The target is an archaeal dihydroneopterin aldolase, an enzyme of pterin metabolism. The binder is an antibody Fv, numbered sequentially along each chain.

Target sequence: MAYTIGLEGYEVHATHGWFDHELERTQPFVVDVTVVTASAGATQLDATVNYADLQGAVDAVLLESEQPYRLLEAMVDAILDRLMATPGVAKATVRIAKPEAPLPHPGGCPWVEASRATEAEP

Starting heavy and light chains: VH: EVQLVESGGGLVQPKGSLKLSCAASGFDFNIKSMNWVRQAPGKGLEWVARIDPTVPDDATYYADSVKDRFTISRDDSQSMLYLQMNNLKTEDTAMYYCVRRVITRGPSGIVRYFKYWGQGTLVTVSA VL: DIQMTQSTSSLSASLGDRVTISCRASQDVGNGLNWYQQKPDGTVKVLIYYASKLQSGVPSRFSGSGSGTDYSLTISNLEQEDIATYFCQQYEGDPATFGGGTKLEIK

Here is the predicted structure of the unmutated complex.
Amino acid sequence: MAYTIGLEGYEVHATHGWFDHELERTQPFVVDVTVVTASAGATQLDATVNYADLQGAVDAVLLESEQPYRLLEAMVDAILDRLMATPGVAKATVRIAKPEAPLPHPGGCPWVEASRATEAEP
Amino acid sequence: EVQLVESGGGLVQPKGSLKLSCAASGFDFNIKSMNWVRQAPGKGLEWVARIDPTVPDDATYYADSVKDRFTISRDDSQSMLYLQMNNLKTEDTAMYYCVRRVITRGPSGIVRYFKYWGQGTLVTVSA
Amino acid sequence: DIQMTQSTSSLSASLGDRVTISCRASQDVGNGLNWYQQKPDGTVKVLIYYASKLQSGVPSRFSGSGSGTDYSLTISNLEQEDIATYFCQQYEGDPATFGGGTKLEIK
């Protein structure tokens, strides 16, 4: 049986962004993660993704990376790389929003979302 | 390669005005903060001004010694940085450098340093 | 503003010598300390950032050390091309501030 497991509304304050000045001041990023588990036998507990794995993957990219990211797309891809490498994950979806993004006009909350699934067997 | 080329220096009398230019190439100027740093003859280096390409209007910052007399500006379409210097004083005599900083991360926080420097343009303010 | 002091304004040394240039900050700047080289023609480049990190392309005979308020730049095996003025600079606080410089001459 496959389950969908999620982390919703995870707010992280970090220094990432397109412009140089974004790299020296923190701003909020709001991350949503959903994972579909691989179909597994009823008793394979260590094949099951836990909620801490979802948060850990986000933290590794947003808080623990040695270099800041300039693009939301790159951050989403990096989180997906980690989630898809986690045992028991068949599909993952990551969304990152920048509520304080520097837009030409006031208002709006830009975001990027992407999904990834395990490769099919030949 | 990153290149910064200053121009517009020269001899000017006290209370006069002068506008410096810096032509930038080899990087995406539109997203980078830009700086002016100066060096008076026989003296050390002094940061003068910074402009960040914020929206809707660029954010500007000045050293106390030049505040209200100097104006930093940029033309992103031409990749040009400017420094308008008004009410010049003899202590403004210096080599003026166009400078781009690097911002990155270290183990304990934000790392900032001035990596890219132009060759400088000399401004002499004398009666 | 954070004051940066280089107590030695000039130094003379021989080729092959080991030279140490000192820098003191008026307050704790942690690892937010950088070193710059200014050649006699006026060109400036960064040598060391984050107190001790060597900028790409800078010879390994340059090294930086120190923390808190006391910092040093060391040049081992001094070469002719090392004739320059050396500036420390903090960028832990705003504004960035520089030392007065230490001019290095070769005997």

The site spans two stretches of loop and helix on the target, Thr15 to Arg25 and Leu62 to Arg70, along with Pro102. All structures and binding changes here are computed predictions, not laboratory measurements. Each mutant is compared with the parent sequence, the best design up to that point.

## Mutant 1

Heavy K32E+I103K+R105Q changes CDR-H1 and CDR-H3. The starting antibody has no reliable placement on the target, so the old residues have no assignable partners. Predicted affinity decreases. The mutant is also unplaced, leaving the cause unknown.

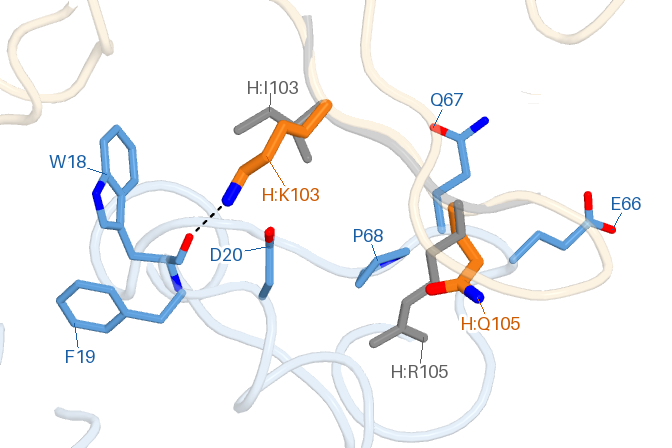
Heavy R105Q and I103K near target Trp18 to Asp20 and Glu66 to Pro68, with the old binder laid onto the new pose (old side chains gray, new orange, target blue). Only one of the repeated predictions is pictured each time, with dashes for its possible hydrogen bonds; the text follows the consensus of the predictions, so the two can differ.

## Mutant 2

Heavy I103Y puts an aromatic ring in place of a branched side chain whose contacts are unknown. The mutant is predicted to bind more weakly, and its position remains uncertain.

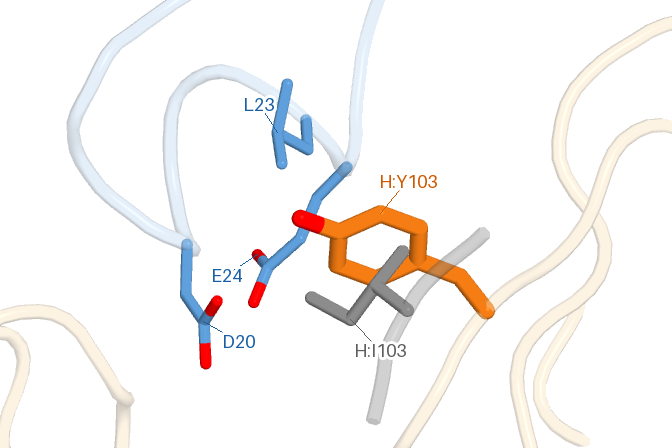
Heavy I103Y with target Asp20, Leu23 and Glu24.

## Mutant 3

Heavy I103F+T104V adds a ring and removes a hydroxyl in the same unplaced loop. Predicted affinity decreases, with no trustworthy contacts to explain it.

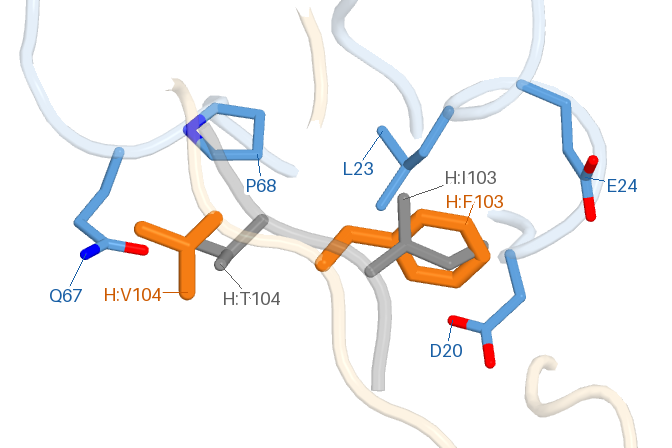
Heavy I103F+T104V with target Asp20, Leu23, Glu24, Gln67 and Pro68.

## Mutant 4

Heavy S33T adds a methyl group to a CDR-H1 serine with no known partner. Predicted affinity is essentially unchanged. No dependable pose emerges, and the serine stays.

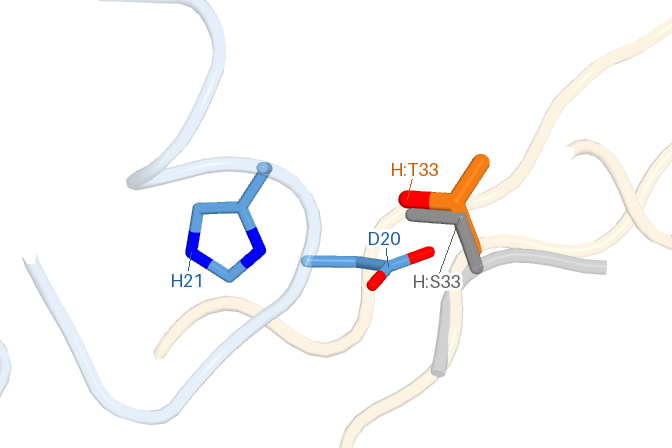
Heavy S33T with target Asp20 and His21.

## Mutant 5

Heavy R101K+S108G alters two CDR-H3 residues, neither yet located on the target. The mutant is predicted to bind more tightly and becomes the parent sequence. A credible complex appears, with heavy Lys101 forming a salt bridge to target Glu24 and heavy Gly108 making no lasting contact. The lysine may anchor the loop while the glycine lets it bend, but their contributions cannot be separated.

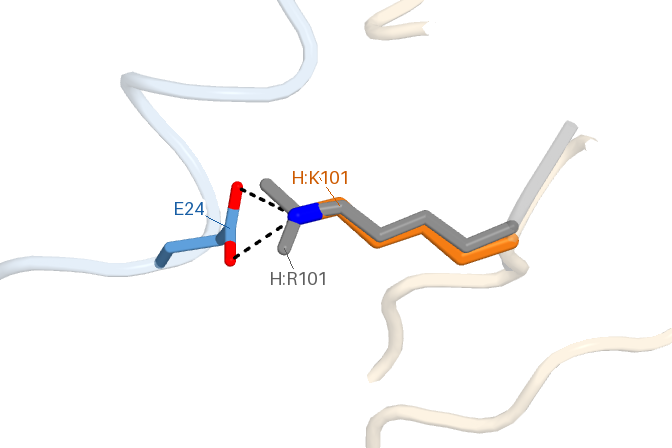
Heavy R101K with target Glu24.

## Mutant 6

In heavy P53D+R105N, the outgoing CDR-H2 proline rests against target Phe19 and His21. The arginine hydrogen-bonds to target Thr15 and Ser65 and lies along Glu66. Predicted affinity decreases, and the pose becomes unreliable. Asparagine may be too short to span both stretches of the site, though either mutation could be responsible.

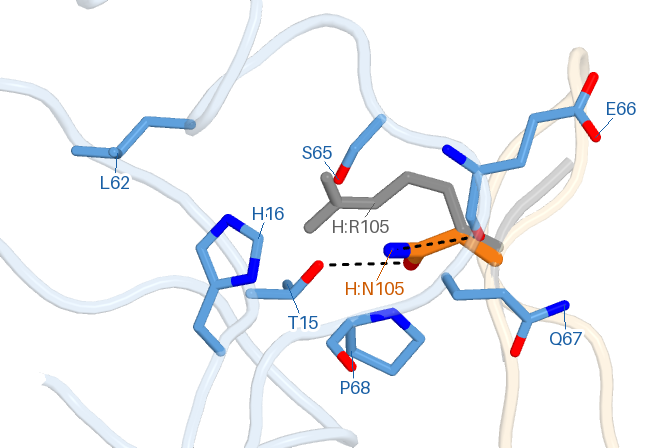
Heavy R105N with target Thr15, His16, Leu62 and Ser65 to Pro68.

## Mutant 7

Heavy K32T replaces a lysine that forms a salt bridge with target Asp20 but also sits near target Arg70. Predicted affinity increases, and the mutation is carried forward. The threonine only grazes Asp20. Relieving the repulsion from Arg70 probably outweighs losing the salt bridge.

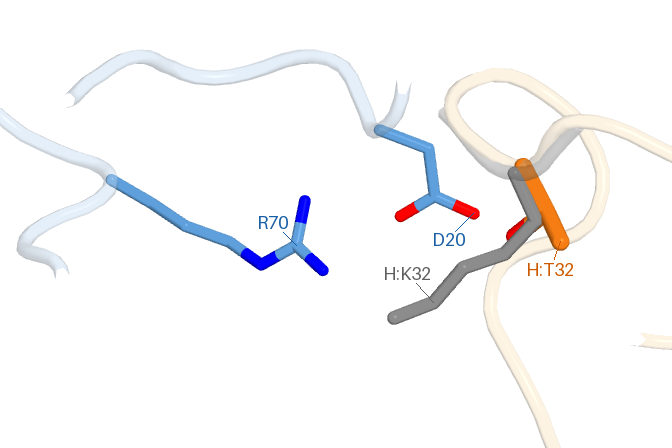
Heavy K32T with target Asp20 and Arg70.

## Mutant 8

Heavy V55S+I103Y+R105N comes next. The valine brushes target Leu103 and Pro104, and the isoleucine sits against target Asp20, Leu23 and Glu24. The arginine hydrogen-bonds to target Thr15, His16 and Leu62 and runs along Glu66 to Pro68.

The mutant is predicted to bind more weakly. The serine skims target His21, and the tyrosine adds a hydrogen bond to Glu24. The asparagine bonds to Ser65 and Glu66 but misses Thr15 and His16, a loss of reach that may contribute.

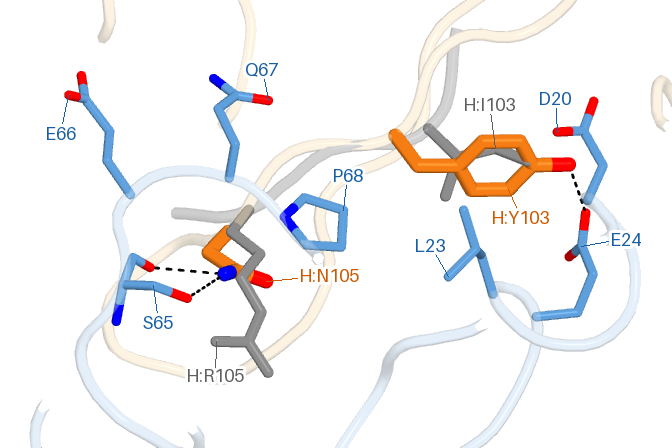
Heavy R105N and I103Y with target Asp20, Leu23, Glu24 and Ser65 to Pro68.

## Mutant 9

Heavy I103Y, alone on the current parent sequence, replaces the isoleucine lying against target Asp20, Leu23 and Glu24. Predicted affinity decreases. Tyrosine keeps those partners and hydrogen-bonds to Glu24. However, heavy Arg105 loses a bond to target Thr15, heavy Ile110 leaves target Glu24 for Pro68, and heavy Ile31 leaves target Arg70. The larger ring seems to displace other parts of the interface.

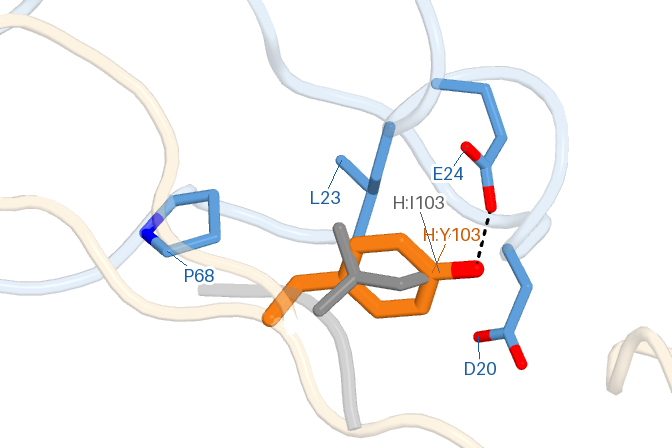
Heavy I103Y with target Asp20, Leu23, Glu24 and Pro68.

## Mutant 10

Heavy I110W enlarges a CDR-H3 residue nestled against target Thr15 and Glu24. The mutant is predicted to bind much more weakly and can no longer be placed reliably. The indole is probably too bulky for this space.

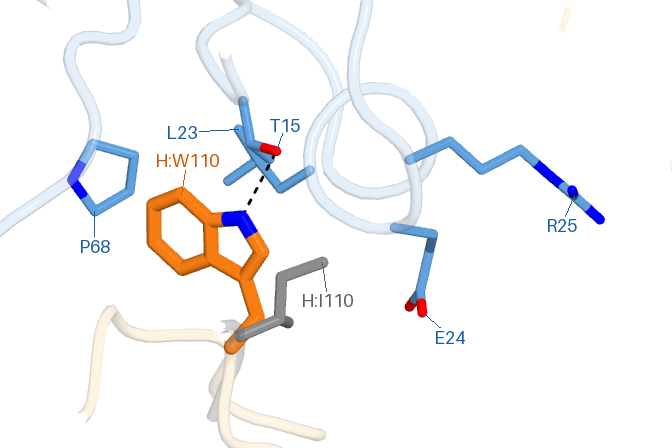
Heavy I110W with target Thr15, Leu23 to Arg25 and Pro68.

## Mutant 11

Heavy P53D+V55S+G106I replaces the proline against target Phe19 and His21, the valine at the edge of target Leu103 and Pro104, and a glycine with no stable partner. Predicted affinity increases, making this the parent sequence.

Heavy Asp53 keeps the proline's contacts and adds hydrogen bonds to the His21 side chain and the backbone of Asp20 and His21. The serine has no persistent contact, and the isoleucine lightly meets target Leu63 and Ser65. Heavy Asp52 also gains a salt bridge to target Arg25. This polar network plausibly explains the gain, although no mutation is isolated. The result also suggests that R105N was the liability in mutant 6.

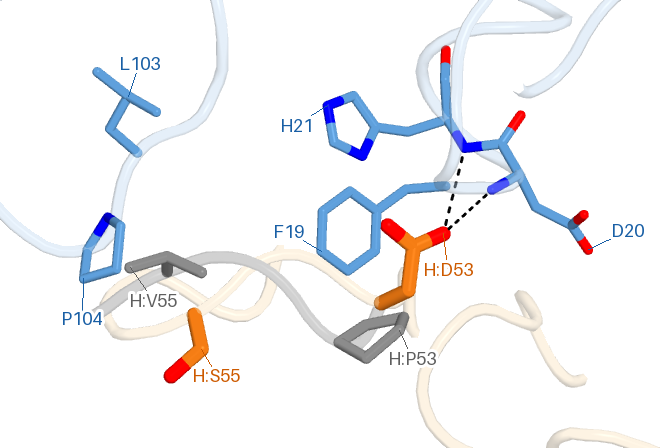
Heavy P53D and V55S with target Phe19 to His21, Leu103 and Pro104.

## Mutant 12

Heavy I31P+I103L exchanges two isoleucines. The first lies against target Trp18 and Phe19 with a backbone hydrogen bond to Asp20, and the second meets target Asp20, Leu23 and Glu24. Predicted affinity decreases sharply. Both replacements keep these contacts, but heavy Asp52 loses its salt bridge and heavy Asp53 its bonds to the target backbone. Either change of shape might pull CDR-H2 out of alignment.

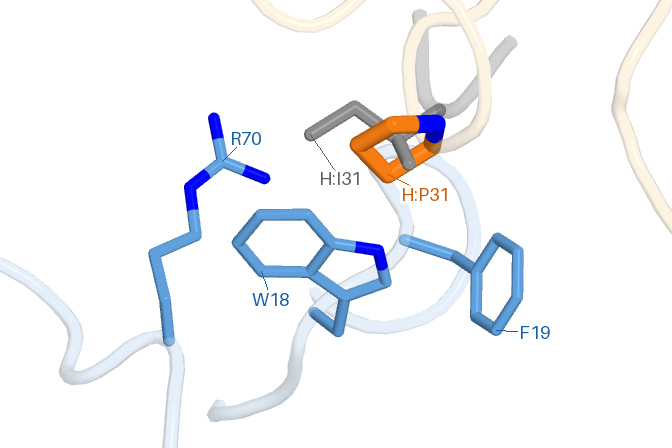
Heavy I31P with target Trp18, Phe19 and Arg70.

## Mutant 13

Heavy I103Y returns on the updated parent sequence, where the isoleucine still contacts target Asp20, Leu23 and Glu24. This mutant is predicted to bind far more weakly. The tyrosine again hydrogen-bonds to Glu24, and heavy Arg50 gains a salt bridge there. Yet heavy Arg105 again loses a bond to target Thr15, and heavy Asp52 parts from target Arg25. The new polar contacts apparently do not repay the disruption.

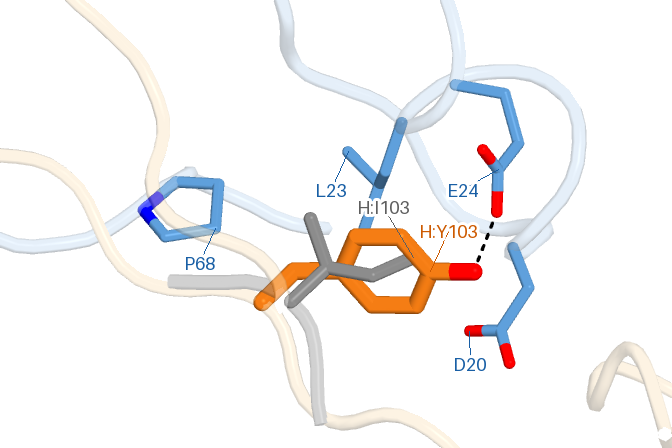
Heavy I103Y with target Asp20, Leu23, Glu24 and Pro68.

## Mutant 14

In heavy T32R+R105Q+P107H, the threonine has only glancing contact with target Asp20. The outgoing arginine hydrogen-bonds to target Thr15, Leu62, Leu63 and Ser65 and lies along His16 and Glu66 to Pro68. The proline rests on target Glu64 and Glu66.

Predicted affinity decreases. Heavy Arg32 restores both the Asp20 salt bridge and the unfavorable closeness to target Arg70. The glutamine hydrogen-bonds well but leaves Gln67 and Pro68, while the histidine merely brushes Leu63. Renewed repulsion and lost packing may both matter.

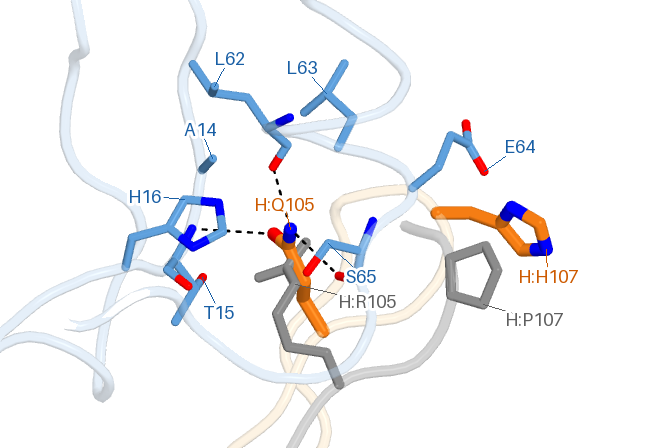
Heavy R105Q and P107H with target Ala14 to His16 and Leu62 to Ser65.

## Mutant 15

Heavy I110P replaces the isoleucine against target Thr15 and Glu24. The mutant is predicted to bind more tightly and becomes the parent sequence. Proline keeps both contacts, and light Asp94 no longer sits near the like charge of target Glu24. The compact ring may also stiffen CDR-H3 in a suitable shape.

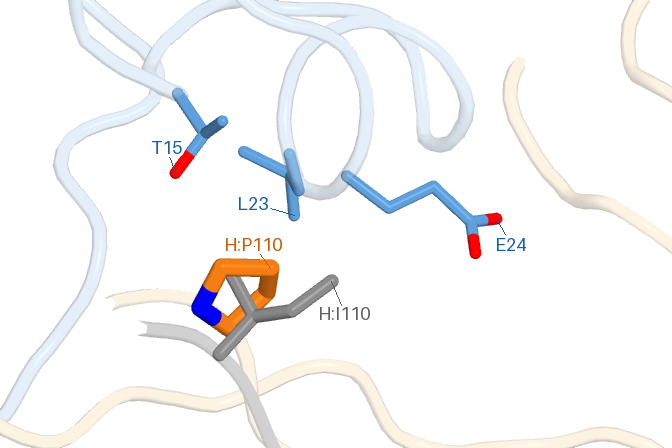
Heavy I110P with target Thr15, Leu23 and Glu24.

## Mutant 16

Heavy I31M+I103T+P110T changes three nonpolar contacts. Heavy Ile31 meets target Trp18, Phe19, Asp20 and Arg70, heavy Ile103 meets target Asp20, Leu23 and Glu24, and heavy Pro110 meets target Thr15 and Glu24. Predicted affinity decreases steeply, and no reliable pose remains. A flexible methionine and polar threonines may fit less snugly, but the individual effects are unknown.

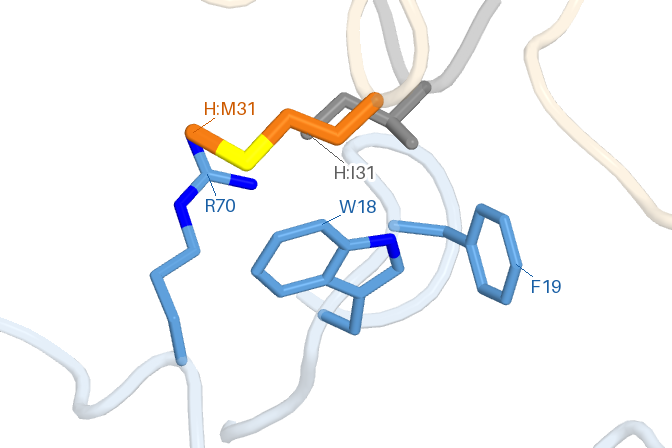
Heavy I31M with target Trp18, Phe19 and Arg70.

## What the predictions favor

The best design is mutant 15, carrying heavy K32T+P53D+V55S+R101K+G106I+S108G+I110P. It is predicted to bind far more tightly than the start, with a confidently modelled interface.

Final heavy and light chains: VH: EVQLVESGGGLVQPKGSLKLSCAASGFDFNITSMNWVRQAPGKGLEWVARIDDTSPDDATYYADSVKDRFTISRDDSQSMLYLQMNNLKTEDTAMYYCVRKVITRIPGGPVRYFKYWGQGTLVTVSA VL: DIQMTQSTSSLSASLGDRVTISCRASQDVGNGLNWYQQKPDGTVKVLIYYASKLQSGVPSRFSGSGSGTDYSLTISNLEQEDIATYFCQQYEGDPATFGGGTKLEIK

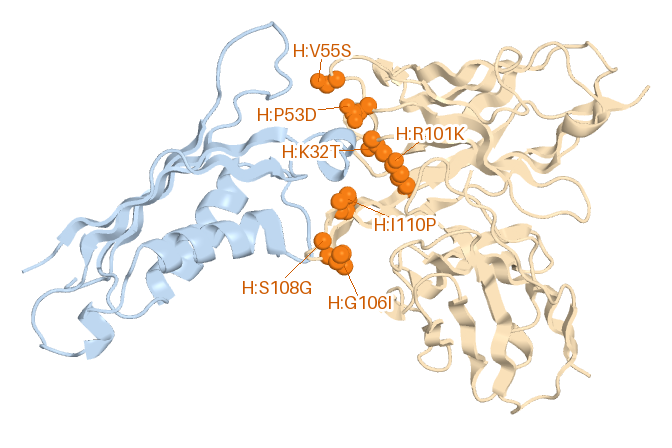
The final complex, with the target pale blue, the binder pale orange and side chains that differ from the start as orange spheres.

The predictions favor positive charge around target Glu24, supplied by heavy Lys101 and Arg112. In CDR-H2 they favor aspartates, with heavy Asp52 pairing with target Arg25 and heavy Asp53 hydrogen-bonding to target His21. A long hydrogen-bond donor, heavy Arg105, links target Thr15 to the stretch from Leu63 to Pro68.

Compact nonpolar residues supply the packing: heavy Ile31 at target Trp18 and Phe19, heavy Ile103 at target Leu23 and Glu24, heavy Pro107 at target Glu64 and Glu66, and heavy Pro110 at target Thr15 and Glu24. Heavy position 32 does best as a small neutral threonine.

The predictions argue against large aromatics at heavy 103 and 110, and against positive charge at heavy 32, where reaching target Asp20 also means approaching Arg70. Shortening heavy Arg105 or replacing heavy Ile31 also looks unfavorable, although those mutations appear only in combinations.